# Mutational analysis of a minibinder against a bacterial MIP18 family-like protein

The target is a bacterial MIP18 family-like domain-containing protein.

Target sequence: MTAMPDPDAIRHALRRVIDPEVGMNIVDLGLIYRIECGPGTVHIDMTMTSPACPLADVILDEIDAVLDPLLPPEIDIRVDVVWEPPWSPDMMASDARDHFGWNR

Starting binder sequence: PSPMDELVRKIEEVEARAPEKHKPAMRELVNDAIELGRMVENGLSLNDALDRMWDVFDRHMAEHESRELHQYLDEAFLLFMVFRKKVLDNQ

Structure prediction before any mutation:
């Protein structure tokens, strides 16, 4: 029986993926909208800070680099970039907002 | 050279990616950041410039109702927040 991926473990690992423009991990930035795990599958819905973000491919490559060593090679990983709802600073984790002084 | 030059470059990068119809509004934001940089060169404290730059963002966001433009203003504002954090941490 293939190990079932754990969404919480995947979310924790994704904290190692840093948005290079912001210098903050993509989870605390609020870029990860959904993680679904099923038999042999991981499906991630995520967004970018704007529709024309030039770093989308860099971030997607980093996600693969972080997740590939953690998951058996037979696991099908799908990452979909979605644009609804549009990202806004209010989606950042509260600790990330405090870090940048967004509480104004 | 102004300490604000890094922020200006980051906002210019956002302007470059914006649709042509929104570039004039983004250029106005860039010009406000450039002016604050000149004021810092002439004696305005960097902390006062950061406070004024926040007010500049508030004004631009209030002046425009386009949701599409606001996505670019929000990205520029995030980059400003990152820049501001760097400045405050170095004091």
């Amino acid at each position: 029986m293939t190990a079932m991926p754990d969404p919480d473990a995947i979310r924790h690992a994704l904290r190692r993926v840093i948005d290079p423009e912001v210098g903050m991990n993509i989870v605390d930035l609020g870029l990860i909208y959904r993680i679904e795990c099923g038999p042999g599958t991981v499906h991630i819905d995520m967004t970018m800070t704007s529709p024309a973000c030039p770093l989308a491919d860099v971030i997607l490559d980093e996600i693969d680099a972080v997740l590939d060593p953690l998951l058996p090679p037979e696991i099908d990983i799908r990452v979909d970039v979605v644009w609804e709802p549009p990202w806004s600073p209010d989606m950042m984790a509260s600790d990330a907002r405090d870090h940048f002084g967004w509480n104004r | 050279p102004s300490p604000m030059d890094e922020l200006v470059r980051k906002i210019e990068e956002v302007e470059a990616r914006a649709p042509e119809k929104h570039k004039p509004a983004m250029r106005e934001l860039v010009n406000d950041a450039i002016e604050l940089g000149r004021m810092v060169e002439n004696g305005l404290s960097l902390n006062d410039a950061l406070d004024r730059m926040w007010d500049v963002f508030d004004r631009h966001m209030a002046e425009h109702e386009s949701r599409e433009l606001h996505q670019y203003l929000d990205e520029a504002f995030l980059l400003f927040m990152v820049f501001r954090k760097k400045v405050l941490d170095n004091q």

All structures and changes in binding described here come from computation, not from measurement.

## 1. M81R

M81R is predicted to weaken binding relative to the starting design. Neither methionine nor arginine at this helix 4 position gives a reliable placement on the target, so contacts cannot explain the result. The starting sequence remains the working design.

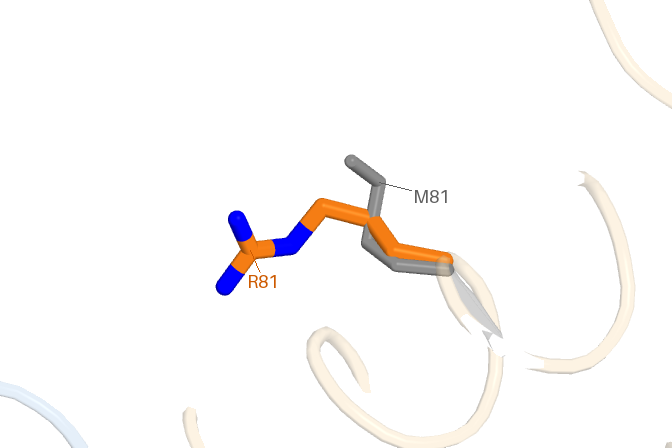
M81R, with the old binder laid onto the new pose, the old side chain gray and the new one orange; target residues, blue in close-ups, are too distant to be drawn here. Here and below, any dashes link polar atoms that lie close in one sampled model; a bond that most other predictions lack is treated as absent in the text.

## 2. E75Q

The predicted change in binding for E75Q is a large increase. The binder now adopts a well-defined pose, in which Q75 on helix 4 rests against target S50 and hydrogen bonds to it. A neutral amide can donate hydrogen bonds and is easier to bury than a carboxylate, which probably suits this site. E75Q enters the working design.

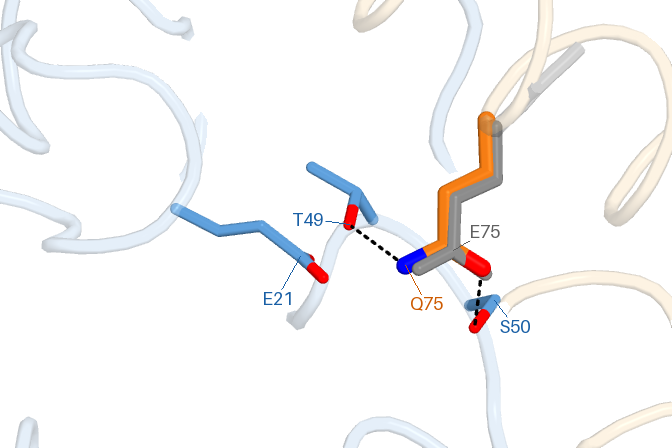
E75Q with target E21, T49 and S50.

## 3. L78F

In the model, L78F appears to impair binding severely. L78 on helix 4 sits against target V22, W87, M92 and W102. Phenylalanine adds target P89 and F100, but the pose shifts, and binder R17 loses its salt bridge with target E21 while binder K10 gains one. The ring may be too bulky for the original arrangement, and leucine stays.

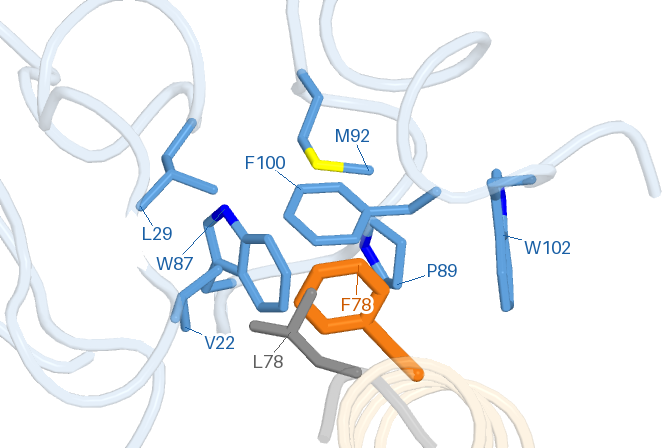
L78F among target residues including V22, W87, M92 and W102.

## 4. K85Q

K85Q is flagged for a large predicted loss of affinity. K85 on helix 4 lies against target H99 and F100, whereas glutamine reaches only H99. Binder W54 and D55 also lose their interactions with target R104. The longer lysine may help hold the target's C-terminal segment, and it is retained.

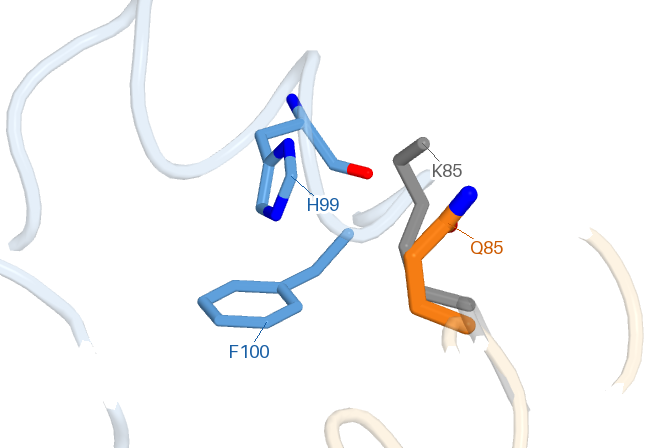
K85Q beside target H99 and F100.

## 5. L36I

For L36I, computed binding to the target is lower. Neither side chain at this helix 2 position makes a persistent target contact. Elsewhere, binder Y72 gains target P51 and binder L78 gains target T49, which does not explain the decline. The mutation is dropped.

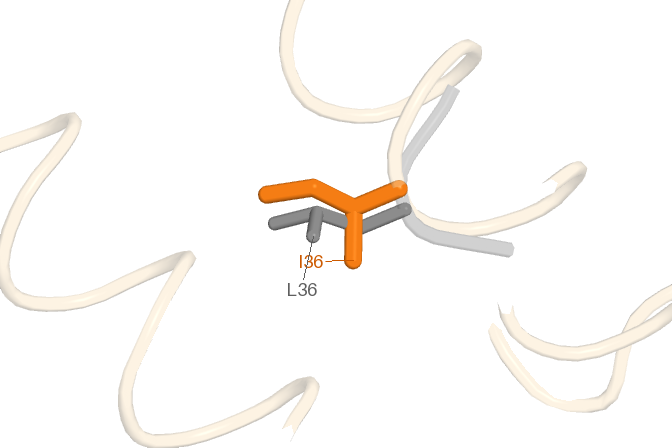
L36I, with no target residue near enough to show.

## 6. D74N

D74N is predicted to improve binding relative to the working design. D74 on helix 4 touches target P89, and asparagine extends this to S88. Binder F77 gains target P89, binder L78 exchanges target M92 and W102 for T49, and binder D58 loses its salt bridge to target R104. Removing the charge plausibly lets the helix settle against this loop. D74N joins E75Q in the working design.

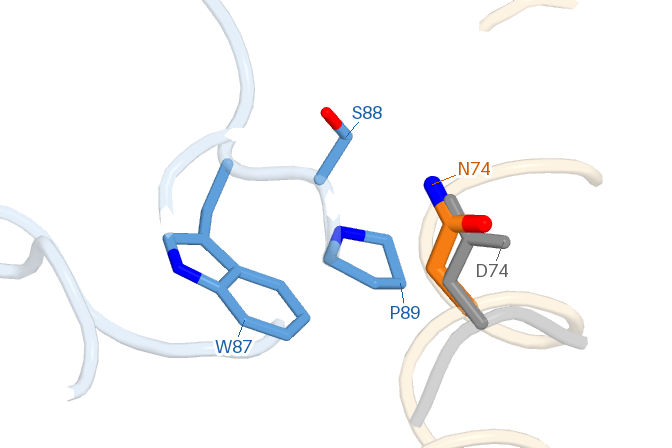
D74N with target W87, S88 and P89.

## 7. L78A

The computed change in binding for L78A is a large decrease. Leucine contacts target V22, L29, T49 and W87, of which alanine keeps only W87. A methyl group probably leaves this mostly hydrophobic pocket underfilled, a cost that new polar contacts elsewhere do not seem to offset. L78 is kept.

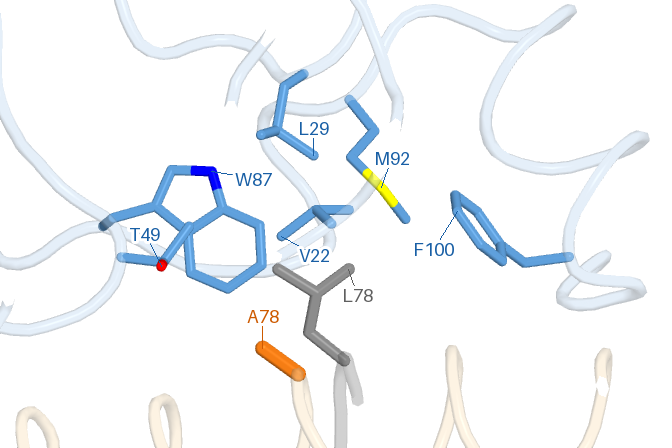
L78A among target residues including V22, L29, T49 and W87.

## 8. W54E/V82R

W54E/V82R appears to impair modelled binding greatly. On helix 3, W54 lies against target G101 and W102; glutamate keeps W102 and forms a salt bridge with target R104. On helix 4, V82 contacts target V22 and F100; arginine leaves F100 and hydrogen bonds to the target backbone at P20, E21 and V22. Lost hydrophobic packing may outweigh these polar gains, but the two effects cannot be separated here. Neither mutation is kept.

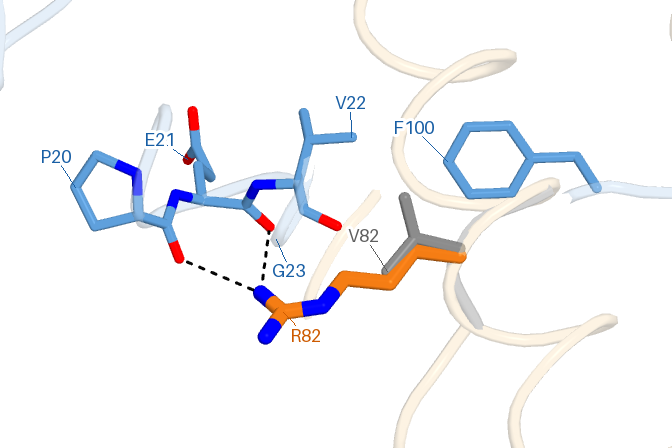
V82R with target P20, E21, V22, G23 and F100.

## 9. R84V

The prediction flags R84V for a large affinity loss. R84 on helix 4 hydrogen bonds to the backbone of target F100, while valine only rests against that residue. Binder V82 also loses target F100, although binder L50 and F57 gain contacts. The hydrogen bond seems more valuable than the added packing, and arginine stays.

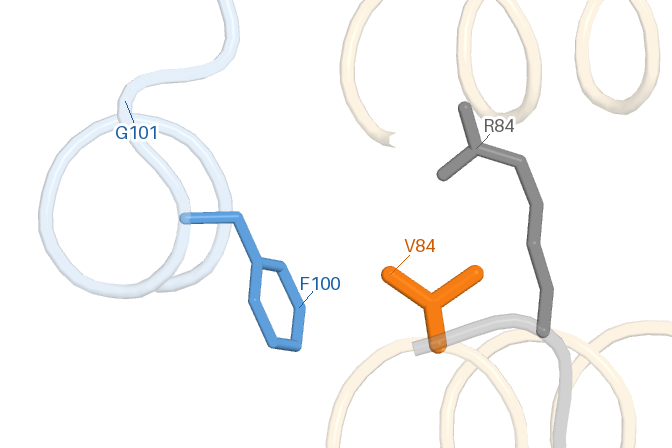
R84V beside target F100 and G101.

## 10. N74I

For N74I, predicted binding is lower. Isoleucine contacts target W87 instead of S88 and P89, the binder shifts, and binder Q71 and V82 lose target P86 and F100, respectively. Neutrality alone therefore seems insufficient at position 74, where the polar amide may fit better than a branched hydrocarbon. N74 remains.

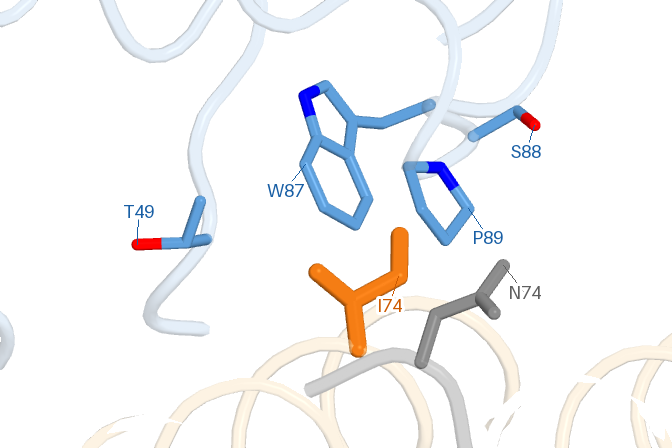
N74I with target T49, W87, S88 and P89.

## 11. M81W

M81W is predicted to weaken binding sharply relative to the working design. M81 fits against target F100 and W102, but with tryptophan the binder can no longer be placed reliably. The rigid indole may be too large for a space that flexible methionine can occupy. The mutation is discarded.

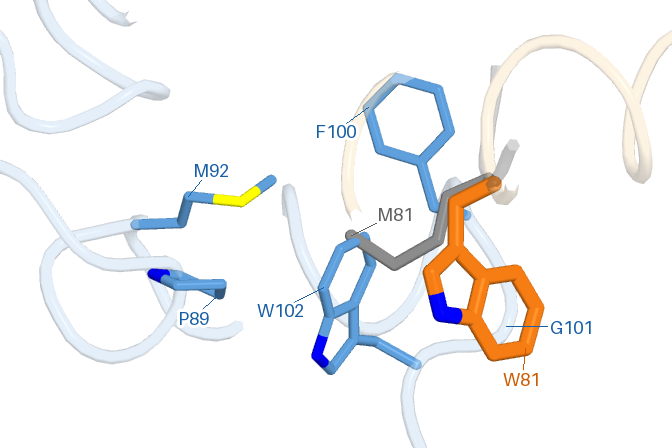
M81W with target P89, M92, F100, G101 and W102.

## 12. K85H

The modelled change in binding for K85H is a decrease. In the working design, lysine touches only target H99. Histidine hydrogen bonds to the side chain and backbone of that residue and also reaches target F100, while binder F77 loses target P89. The richer local contacts do not account for the outcome, and K85 stays.

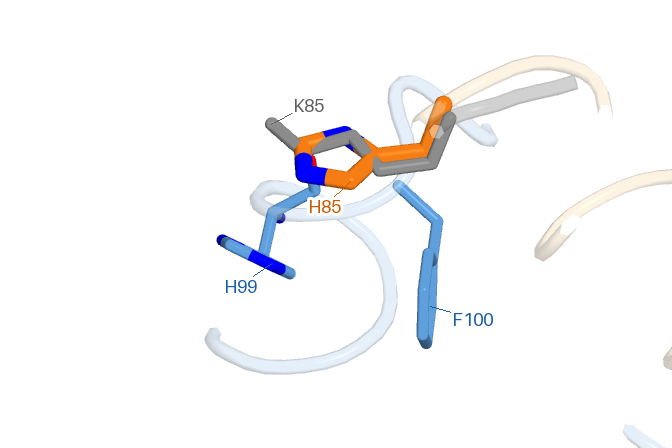
K85H beside target H99 and F100.

## 13. L46I/D58Y

L46I/D58Y appears to improve predicted binding. Both positions are on helix 3, and residue 46 has no lasting target contact before or after. D58 also has none in the working design, whereas tyrosine hydrogen bonds to target W102 and lies against target R104. Its longer reach is a plausible explanation, although neither mutation is tested alone. Both are carried forward.

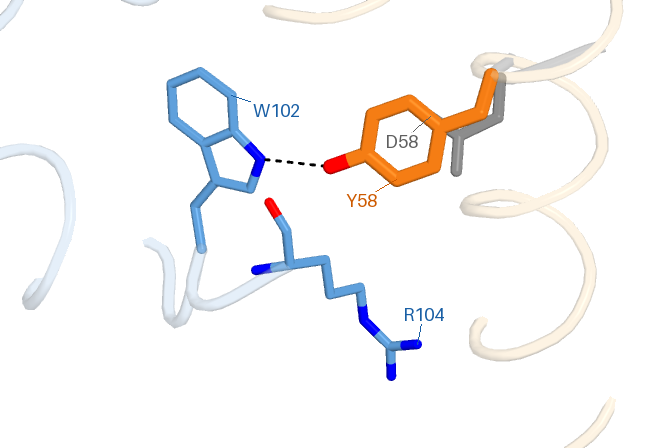
D58Y with target W102 and R104.

## 14. L78I

L78I is flagged for a large loss in computed affinity. Isoleucine retains target V22 and W87 but trades L29 and T49 for M92 and F100. Because the two side chains are isomers, the result suggests that this pocket selects for shape as well as size. Leucine is retained.

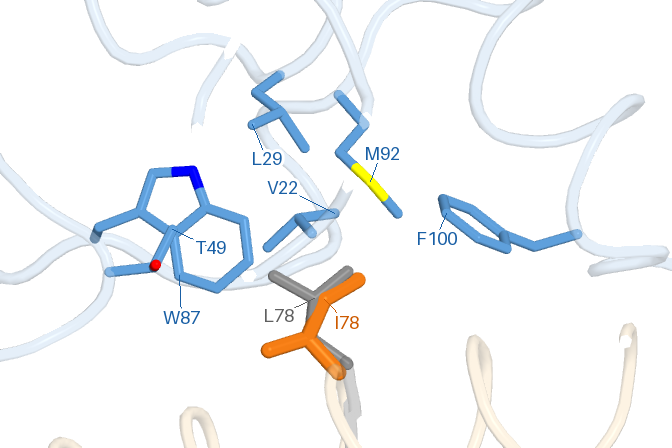
L78I with target V22, L29, T49, W87, M92 and F100.

## 15. Y72I

For Y72I, expected binding is much lower. Y72 on helix 4 rests on target P51, while isoleucine makes no consistent contact. The hydrogen bond from binder Q75 to target S50 also disappears, as does the contact of binder W54 with target R104. Aromatic rings often pack well on proline, and this one may also position Q75. Y72 stays.

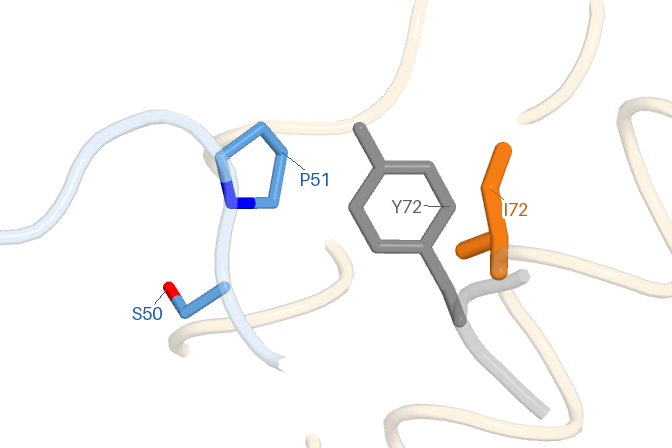
Y72I beside target S50 and P51.

## 16. Q75S

Q75S is predicted to weaken binding relative to the working design. Glutamine now hydrogen bonds to target T49 and S50; serine touches S50 but makes neither bond. Binder Y58 also loses target W102 and R104. Serine is neutral and polar but probably too short, and Q75 is kept.

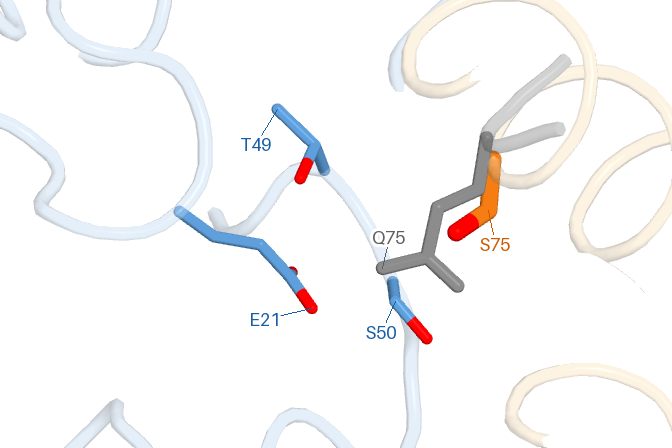
Q75S with target E21, T49 and S50.

## 17. V82A

The predicted change in binding for V82A is essentially none. Alanine keeps the contact with target V22 and gives up the one with target F100, which suggests that the latter contributes little. The working design retains valine.

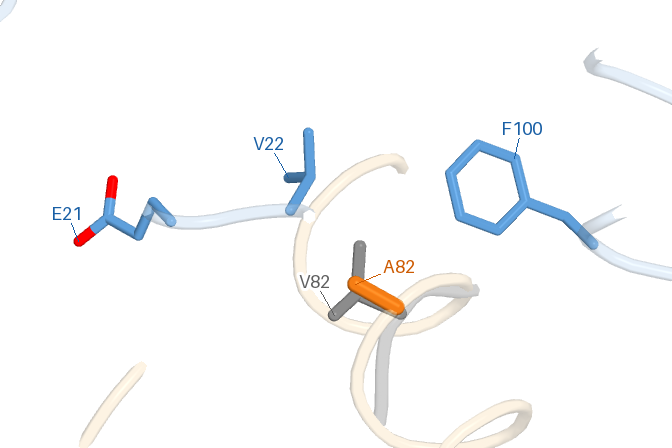
V82A with target E21, V22 and F100.

## 18. R17H/M81F

R17H/M81F appears to impair computed binding severely. R17 on helix 1 forms a salt bridge with target E21 and contacts target A52 and P54; histidine keeps only A52. F81 touches target F100 and W102 as methionine does, but binder Y58 loses its contacts and binder F77 loses target P89. The missing salt bridge, the stiffer ring at position 81, or both could be responsible. Neither mutation is adopted.

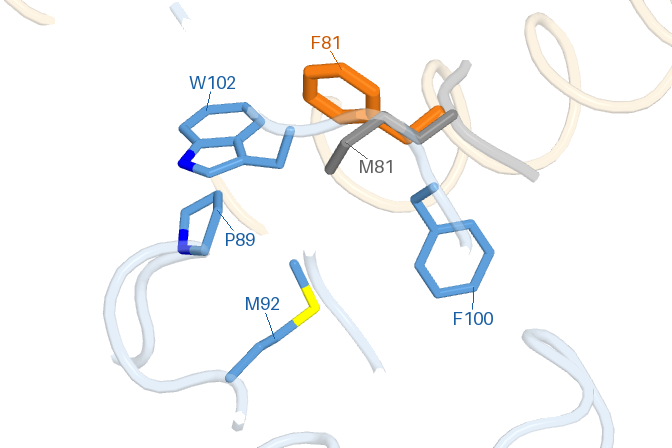
M81F with target P89, M92, F100 and W102.

## 19. V82R

V82R alone is flagged for a large predicted affinity loss. Valine sits against target V22 and F100, whereas arginine leaves the binder without a dependable pose. Since alanine is tolerated, added bulk or charge is the likely cause. V82R may thus also contribute to the loss in trial 8, and it is not kept.

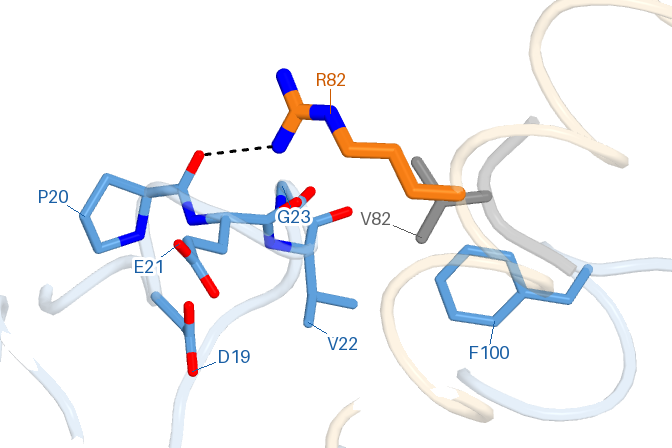
V82R near target residues including E21, V22 and F100.

## Final design and target preferences

The best design is L46I/D58Y/D74N/E75Q, reached in trial 13. It has a confidently modelled interface and is predicted to bind far better than the starting design.

Final binder sequence: PSPMDELVRKIEEVEARAPEKHKPAMRELVNDAIELGRMVENGLSINDALDRMWDVFYRHMAEHESRELHQYLNQAFLLFMVFRKKVLDNQ

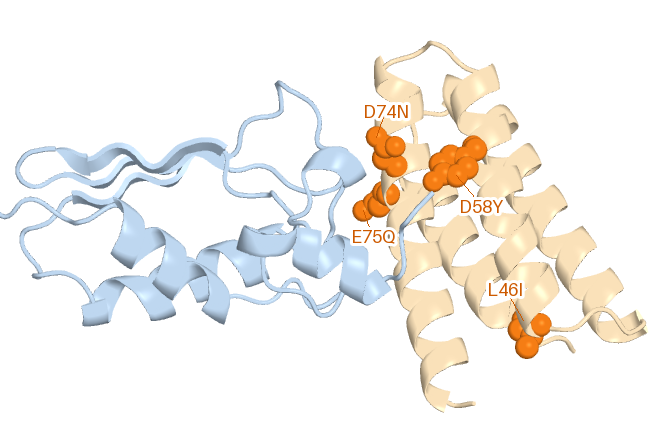
The final complex, with the target pale blue, the binder pale orange and the side chains that differ from the start as orange spheres.

Binder helix 4 carries most of the interface. At its centre, the predictions favor leucine at position 78, against target V22, L29, T49 and W87, and flexible methionine at 81, against target F100 and W102. They favor neutral amides over acids beside the target's loops, with Q75 bonding to target T49 and S50 and N74 lying against target S88 and P89. Tyrosine is preferred at 72 for target P51, and a small nonpolar residue at 82 for target V22. The long, basic R84 and K85 serve the target's F100 backbone and H99, respectively.

On the flanks, binder R17 pairs with target E21, and the aromatic binder residues W54 and Y58 meet target W102 and R104, although no trial isolates their contributions.

The predictions disfavor changing the size or branching of L78, placing tryptophan at 81 or arginine at 82, substituting isoleucine at 72 or 74, and shortening the side chains at 75, 84 or 85. Additional contacts alone are a poor guide: the predictions favor side chains that fit their own site while preserving the main interactions around them.